# An antibody Fv against a Bacteroidales DUF3127 protein

The target, a DUF3127 domain-containing protein from Bacteroidales: MEIKGRIIHVLPLQEGVSKAGNPWKKQEYVLETEEQYPRKVCFNLFGDKVDQYPAAIGDDVTVSFDLESREFNGRWYTDVRAWKIEKSAPAAQAVPDMPPMPNDIPPFPPAPAAPDLAPSSTDDLPF

The starting Fv, numbered sequentially along its heavy (H:) and light (L:) chains: VH: QVQLQQPGSELVRPGASVKLSCKASGYNFTVRLFHWVKQRPGQGLEWIGNIDRIYLLINYNEKFKRKATLTVDTSSNTAYMELSSLTSEDSAVYFCTVLALLYWGQGTSVTVSS VL: DVVMTQTPLSLPVSLGDQASISCRSSQSLVDPRGDNRLHWYLQKPGQSPKLLIYKASDRLSGVPDRFSGSGSGTDFTLKISRVEAEDLGVYFCSQDFTLPYTFGGGTKLEIK

Here is the predicted structure of the unmutated complex.
Amino acid sequence: MEIKGRIIHVLPLQEGVSKAGNPWKKQEYVLETEEQYPRKVCFNLFGDKVDQYPAAIGDDVTVSFDLESREFNGRWYTDVRAWKIEKSAPAAQAVPDMPPMPNDIPPFPPAPAAPDLAPSSTDDLPF
Amino acid sequence: QVQLQQPGSELVRPGASVKLSCKASGYNFTVRLFHWVKQRPGQGLEWIGNIDRIYLLINYNEKFKRKATLTVDTSSNTAYMELSSLTSEDSAVYFCTVLALLYWGQGTSVTVSS
Amino acid sequence: DVVMTQTPLSLPVSLGDQASISCRSSQSLVDPRGDNRLHWYLQKPGQSPKLLIYKASDRLSGVPDRFSGSGSGTDFTLKISRVEAEDLGVYFCSQDFTLPYTFGGGTKLEIK
Repeated sequence: MEIKGRIIHVLPLQEGVSKAGNPWKKQEYVLETEEQYPRKVCFNLFGDKVDQYPAAIGDDVTVSFDLESREFNGRWYTDVRAWKIEKSAPAAQAVPDMPPMPNDIPPFPPAPAAPDLAPSSTDDLPF
Repeated sequence: QVQLQQPGSELVRPGASVKLSCKASGYNFTVRLFHWVKQRPGQGLEWIGNIDRIYLLINYNEKFKRKATLTVDTSSNTAYMELSSLTSEDSAVYFCTVLALLYWGQGTSVTVSS
Repeated sequence: DVVMTQTPLSLPVSLGDQASISCRSSQSLVDPRGDNRLHWYLQKPGQSPKLLIYKASDRLSGVPDRFSGSGSGTDFTLKISRVEAEDLGVYFCSQDFTLPYTFGGGTKLEIK
């Protein structure tokens, strides 16, 4: 599944440790679609894909993702799990490892560090 | 496996500043958040704050917001913490730790000589 | 700030004894997923802390099964079924439920 839009938020990184003792990380982004009535979609990258597909506020992207839902307290929550981000850069060829420090660094509220909102070890499934 | 290199000790004068380093090495996994923790005898462990190596986002414990300044050099995978206006209360061991506080440096012992 | 209170502060034992360490938090550490955001560390003399138990009860790979964590909400316990010499040191509980992260005052496990 694919969706196109512009990155408007980079949320605080989430970290944890699996039952096997392996560290993991999860990066969330919010994109805004390019439709007449723009919609906001929160999606995430997990593990090595966090490093493979860096994105910054203002990037025009095509996100390839899977959907997975889970039940919690009688309610279903859908996770938008990205596995690829392609940037719509002009012929300037945006570099995936572009420096994290550009003017695109989001203004951020101090996040409560990682109060975890997603299940997150490989033993618990990362989603 | 991640290893974190910190200098063993720093001797500094009251009122001065010191800049502590933490170099991450020996890993196949990209480190993002660098955390700093203070340990004084009898005071236990205190979390100072963290910095995201990529987005440069910083969280401070309010107690240390006027004491500590966190920076990072992405080209060398080195995090820094500058402690300002040093007093005897700042004499402690300062650890860096990464990956949800799983891997720790050996700590830097800061002694403020009055 | 979440206050983490450990008892006892010092726990003298003989090798082979069972040890039990308590940690209490000033508020619930249960996150929206039902996980207890309470963790246990051991710090041996001259060393940095090492993570033993994650999320109250999840023993990390390589940690001996004589270590067990239990409890929920605000009351947590670390037990060592048969203390060995390598278990001596200071034990800390910690929380990462909310900023700032906070630690218990420590429990020194030492020989009588």

Every structure and binding effect described here came from computation rather than measurement.

## The CDR1 and CDR2 loops

Our first variant, H:L33F with L:R33L, was predicted to make the binder far less potent than the starting design. H:L33 had rested against the target's L13 and E15. L:R33, although close to the like charge of target R70, had lain along D116 to P119 and hydrogen-bonded to the backbone of A118. The variant had no reliable pose, so we could not separate the effect of a bulkier ring from that of a lost arginine.

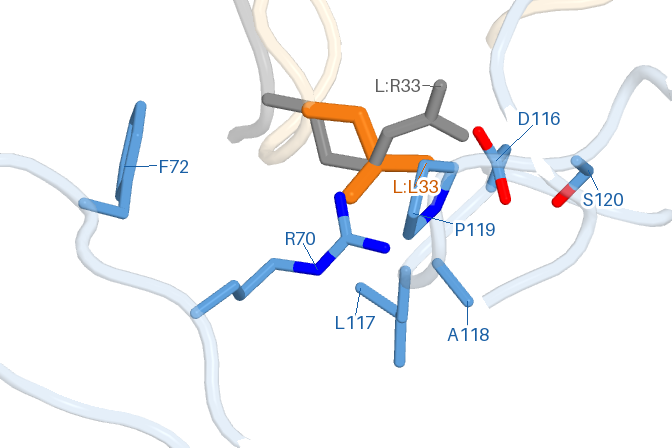
L:R33L overlaid on the earlier pose near target R70 and D116 to P119, with the old side chain gray, the new one orange and target residues blue. The close-ups each come from a single predicted structure, whose polar contacts are dashed; the text goes by what most predictions agree on, which may be fewer bonds.

With H:Y55F and L:D58N adopted, the target was expected to be held far more weakly. In CDR-H2, H:Y55 had packed against target V10 and hydrogen-bonded to Y29 and the backbone of A55, while L:D58 had sat against target K19. The changes removed a hydroxyl and a negative charge beside a lysine. Either could have mattered, and no dependable pose emerged to tell us which.

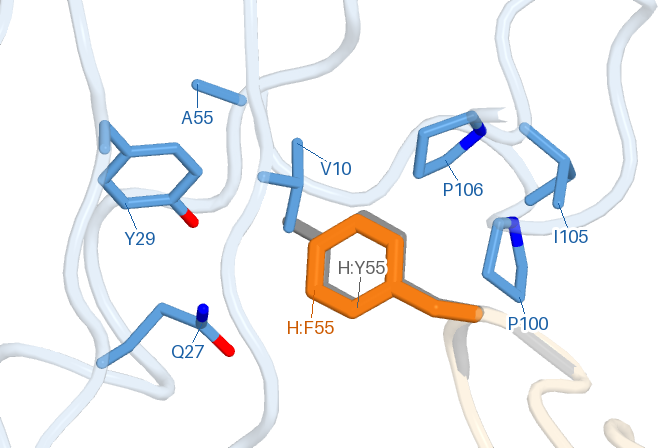
H:Y55F overlaid on the earlier pose, with target V10, Q27, Y29 and A55.

## The loops facing the target's strands

In the presence of H:L99F and L:P32F, predicted binding appeared enhanced. In CDR-H3, the phenylalanine kept the leucine's contact with target P23. In CDR-L1, the proline had only grazed target F72 and D116, whereas its replacement packed against F72. Aromatic rings pair well with prolines and with each other, so either change may have helped, and the pose also moved. We carried both forward.

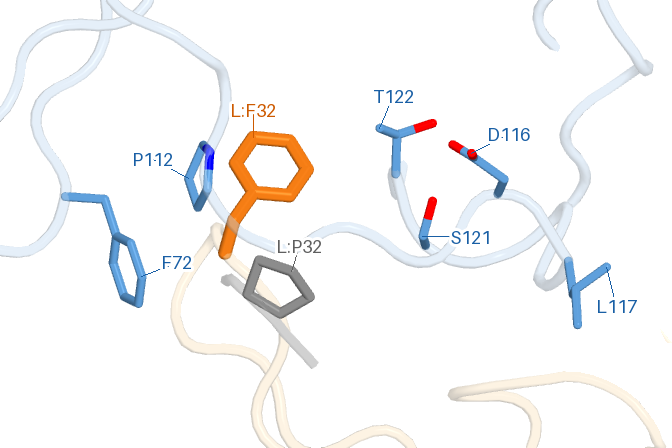
L:P32F, with target F72, D116 and L117 among the residues nearby.

With H:Y55L and L:S61T, computed binding came out far weaker than for the best design so far. The leucine still touched target V10, but in the shifted pose the hydrogen bonds to Y29 and A55 were gone. L:T61 gained one to the backbone of target A20, which the serine had only brushed. Both variants lacking the H:Y55 hydroxyl had now fared badly, suggesting that it mattered, although each carried another change.

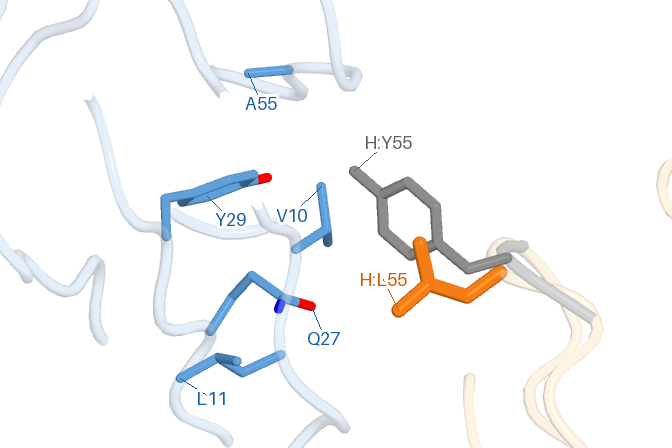
H:Y55L beside target V10, Q27, Y29 and A55.

H:L102Y alone was predicted to render the binder far less potent. This CDR-H3 leucine had touched the target's V17 and P23. The tyrosine kept only V17, and the binder shifted. The likely reading was that a compact aliphatic side chain fitted between those residues better than a long ring with a polar tip.

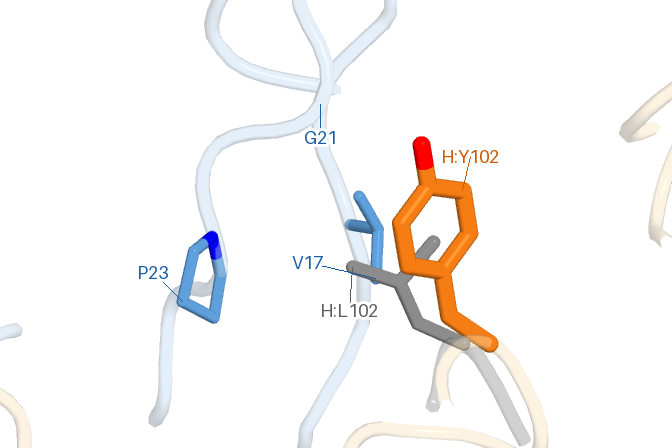
H:L102Y with target V17, G21 and P23.

## Around target L13 to V17

Taking on H:D52Y and L:R37D was expected to loosen the hold on the target greatly. H:D52 had only skimmed target L13, and L:R37 by now only skimmed target E15. The variant could not be placed with confidence. An aspartate near E15 might have been repelled, but such faint contacts explained little.

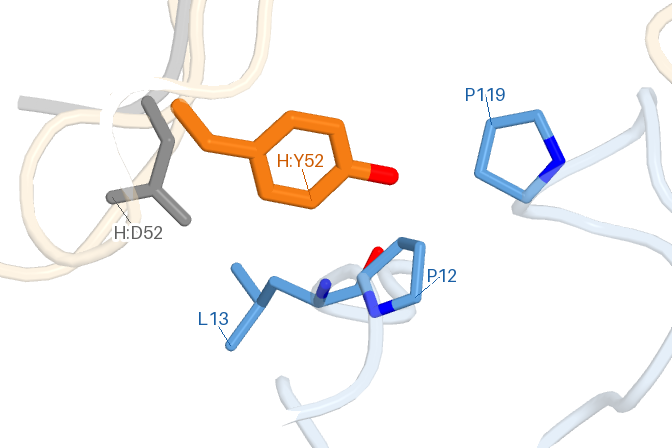
H:D52Y overlaid on the earlier pose, near target P12, L13 and P119.

When H:A100H and L:K55F were introduced, modelled binding appeared sharply diminished, and again no trustworthy pose was found. H:A100 had nestled against the target's E15 and G16, its backbone hydrogen-bonded to E15, while L:K55 had hardly reached target P126. So close an approach plausibly left no room for histidine, though this pair could not establish that.

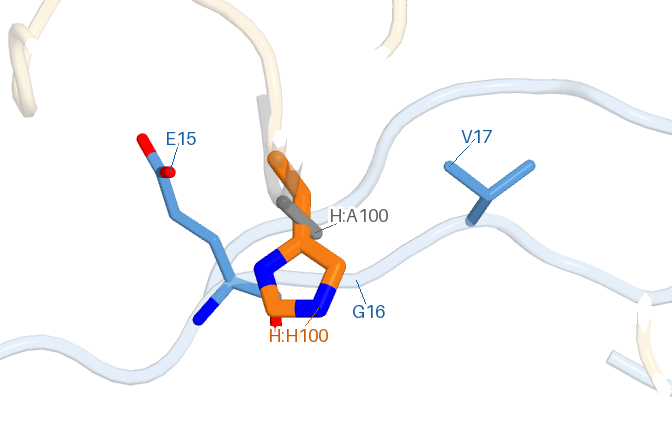
H:A100H beside target E15, G16 and V17.

With L:Y54V, predicted binding came out stronger than for the best design so far. This framework tyrosine had packed against target G16 and V17 and hydrogen-bonded to the V17 backbone. Valine kept only the packing on V17, but the pose adjusted and L:L51 came to rest on V17 too. The smaller side chain seemingly allowed a better hydrophobic fit, worth more than the lost hydrogen bond. We kept it.

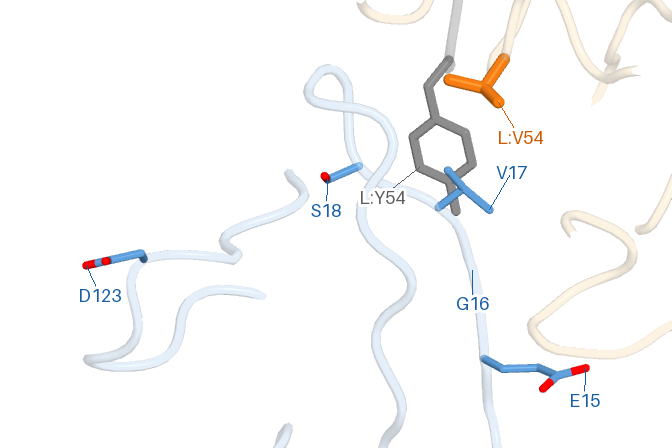
L:Y54V alongside target E15, G16, V17 and S18.

H:L33V with L:F97P left the binder far less potent in the prediction. The shorter valine still reached target L13 but lost E15. L:97 had no lasting target contact as either residue, although proline might have reshaped CDR-L3. The pose moved, and a salt bridge that L:R33 had by then formed with target D116 broke. We could not assign the loss to either change alone.

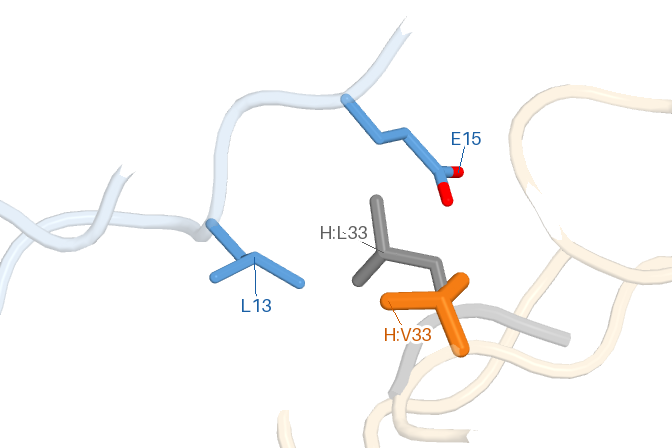
H:L33V with target L13 and E15.

With H:D52F and H:F99Y in place, the expected hold on the target was far weaker. The first put another ring where aspartate had grazed target L13, and the second added a hydroxyl to the ring lying against target P23. Without a credible pose, we had no new contacts to inspect.

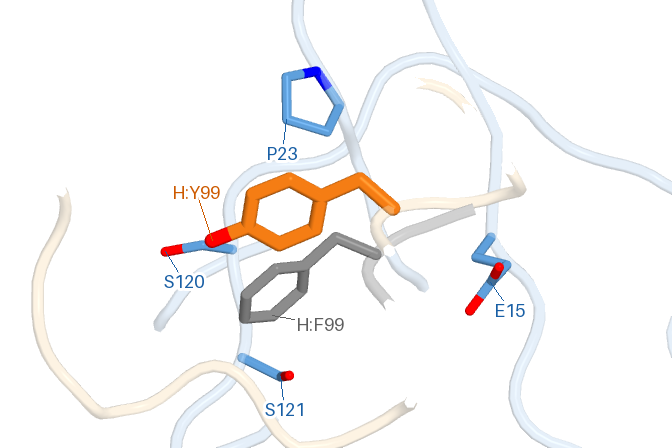
H:F99Y near target E15, P23, S120 and S121.

In the presence of H:D52G alone, computed binding appeared greatly diminished, and the pose was again unreliable. Bulk could not be the whole story at this position, since glycine fared badly just as the variants with rings had. The slight touch on target L13 did not explain it. Perhaps the aspartate helped hold CDR-H2 in shape.

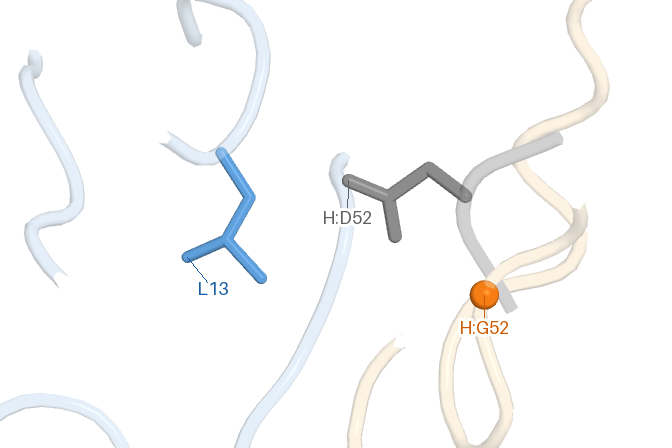
H:D52G beside target L13.

## Around target V10 and K19, and the edges of the site

With H:L57Y and L:K55M, predicted binding came out stronger than for the best design so far. H:L57 had merely brushed the target's V10, L11 and P12. Tyrosine packed against V10 and P12 and hydrogen-bonded to the V10 backbone. L:K55 had only grazed target F127, whereas methionine lay against target K19, plausibly an easier neighbour for an uncharged side chain.

As the pose shifted, L:D35 formed a salt bridge with K19, L:V54 packed against that same lysine, and H:Y55 reached target Q27. The salt bridge from L:R33 to target D116 was lost here too, so an improvement did not require it. We carried both changes forward, without knowing each one's share.

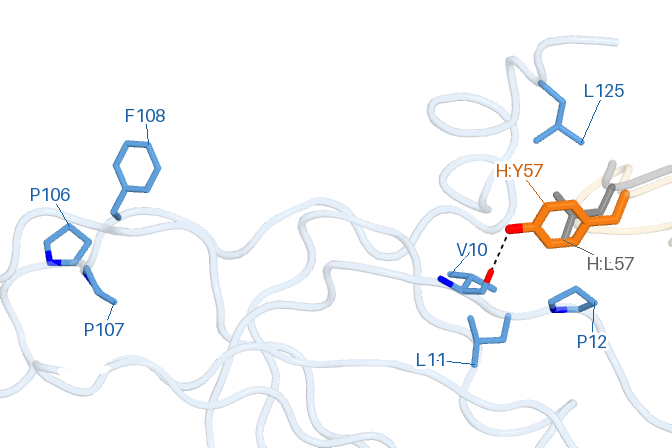
L57Y on the heavy chain, with target V10, L11 and P12 among the surrounding residues.

H:F29L with L:D35E was predicted to leave the binder about equally potent. H:F29 had touched target K25 at the start but no longer made steady contact, and neither did leucine. Glutamate preserved the salt bridge to target K19 through a shift in pose, suggesting that either acid could serve. We kept neither change.

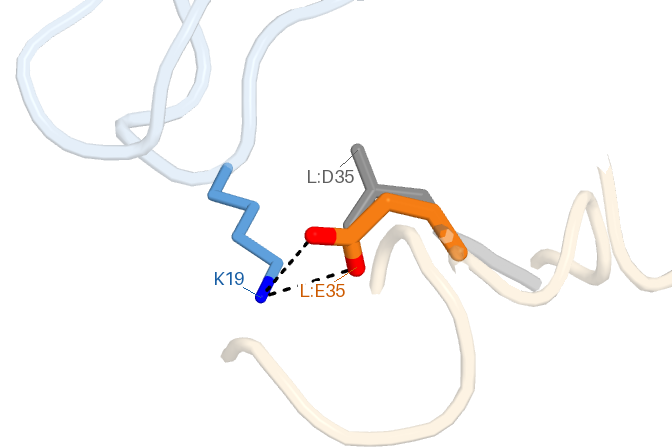
L:D35E and target K19, with the old binder overlaid on the new pose.

With H:L56I adopted, the target was expected to be held about as tightly as before. Although this position lay between the tyrosines H:Y55 and H:Y57, neither isomer made sustained contact with the target. The best design so far stayed as it was.

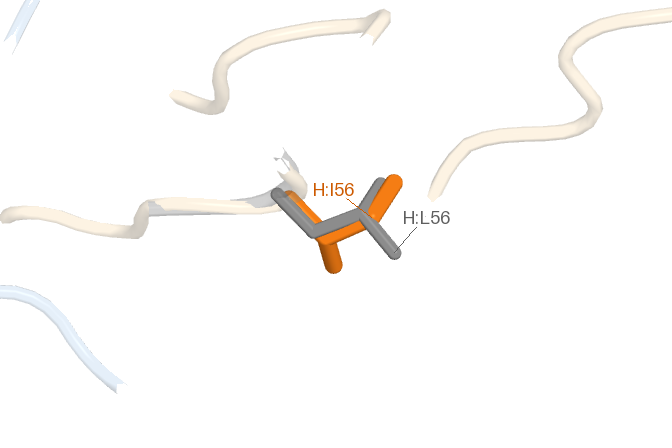
H:L56I, with the old binder overlaid on the new pose and no target residue close enough to draw.

In the presence of L:V30L, modelled binding appeared essentially unaffected. The pose shifted, but neither side chain engaged the target steadily from this spot in CDR-L1, so the extra carbon apparently had little to offer. We left it out.

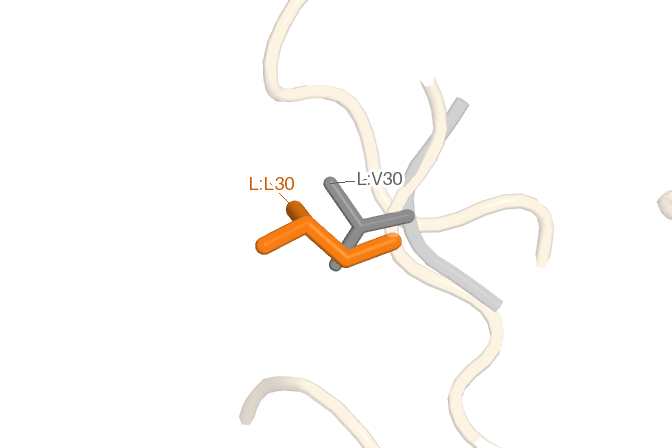
L:V30L, with the old binder overlaid on the new pose and no target residue within drawing range.

## What this target wants from a binder

The best design overall carried H:L57Y, H:L99F, L:P32F, L:Y54V and L:K55M. It had a confidently modelled interface and was predicted to bind far better than the start.

Its sequence: VH: QVQLQQPGSELVRPGASVKLSCKASGYNFTVRLFHWVKQRPGQGLEWIGNIDRIYLYINYNEKFKRKATLTVDTSSNTAYMELSSLTSEDSAVYFCTVFALLYWGQGTSVTVSS VL: DVVMTQTPLSLPVSLGDQASISCRSSQSLVDFRGDNRLHWYLQKPGQSPKLLIVMASDRLSGVPDRFSGSGSGTDFTLKISRVEAEDLGVYFCSQDFTLPYTFGGGTKLEIK

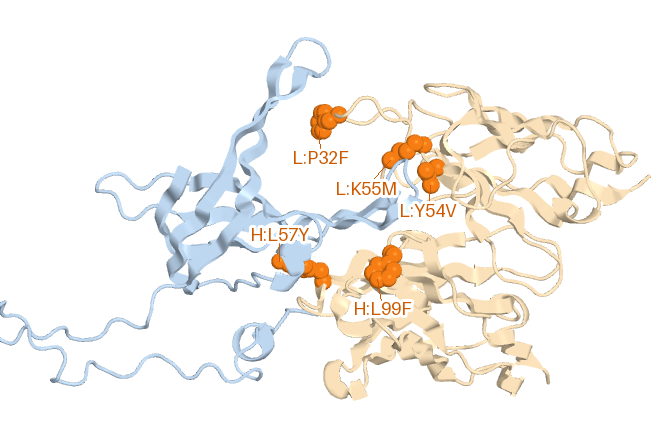
The whole final complex, with the target pale blue, the binder pale orange and the side chains that differ from the start as orange spheres.

On the heavy chain, the predictions favored tyrosines at H:55 and H:57, which combined packing around target V10 with hydrogen bonds. They favored leucine at H:33 against target L13 and E15, alanine at H:100 against E15 and G16, and phenylalanine at H:99 with leucine at H:102 against P23. H:T30, H:R32 and H:H35, never varied, supplied hydrogen bonds to target K25, Q27 and E15, respectively.

On the light chain, they favored phenylalanine at L:32 against target F72, and the aliphatic L:L51 and L:V54 against target V17. Target K19 was best served by an acid at L:35, with L:V54, L:M55 and L:D58 packed around it.

The clearest things to avoid, each tested alone, were tyrosine at H:102 or L:54 and glycine in place of H:D52. Paired changes also argued, less firmly, against losing the H:Y55 hydroxyl, resizing H:L33 or enlarging H:A100. Conservative changes at positions without steady target contact offered no predicted gain.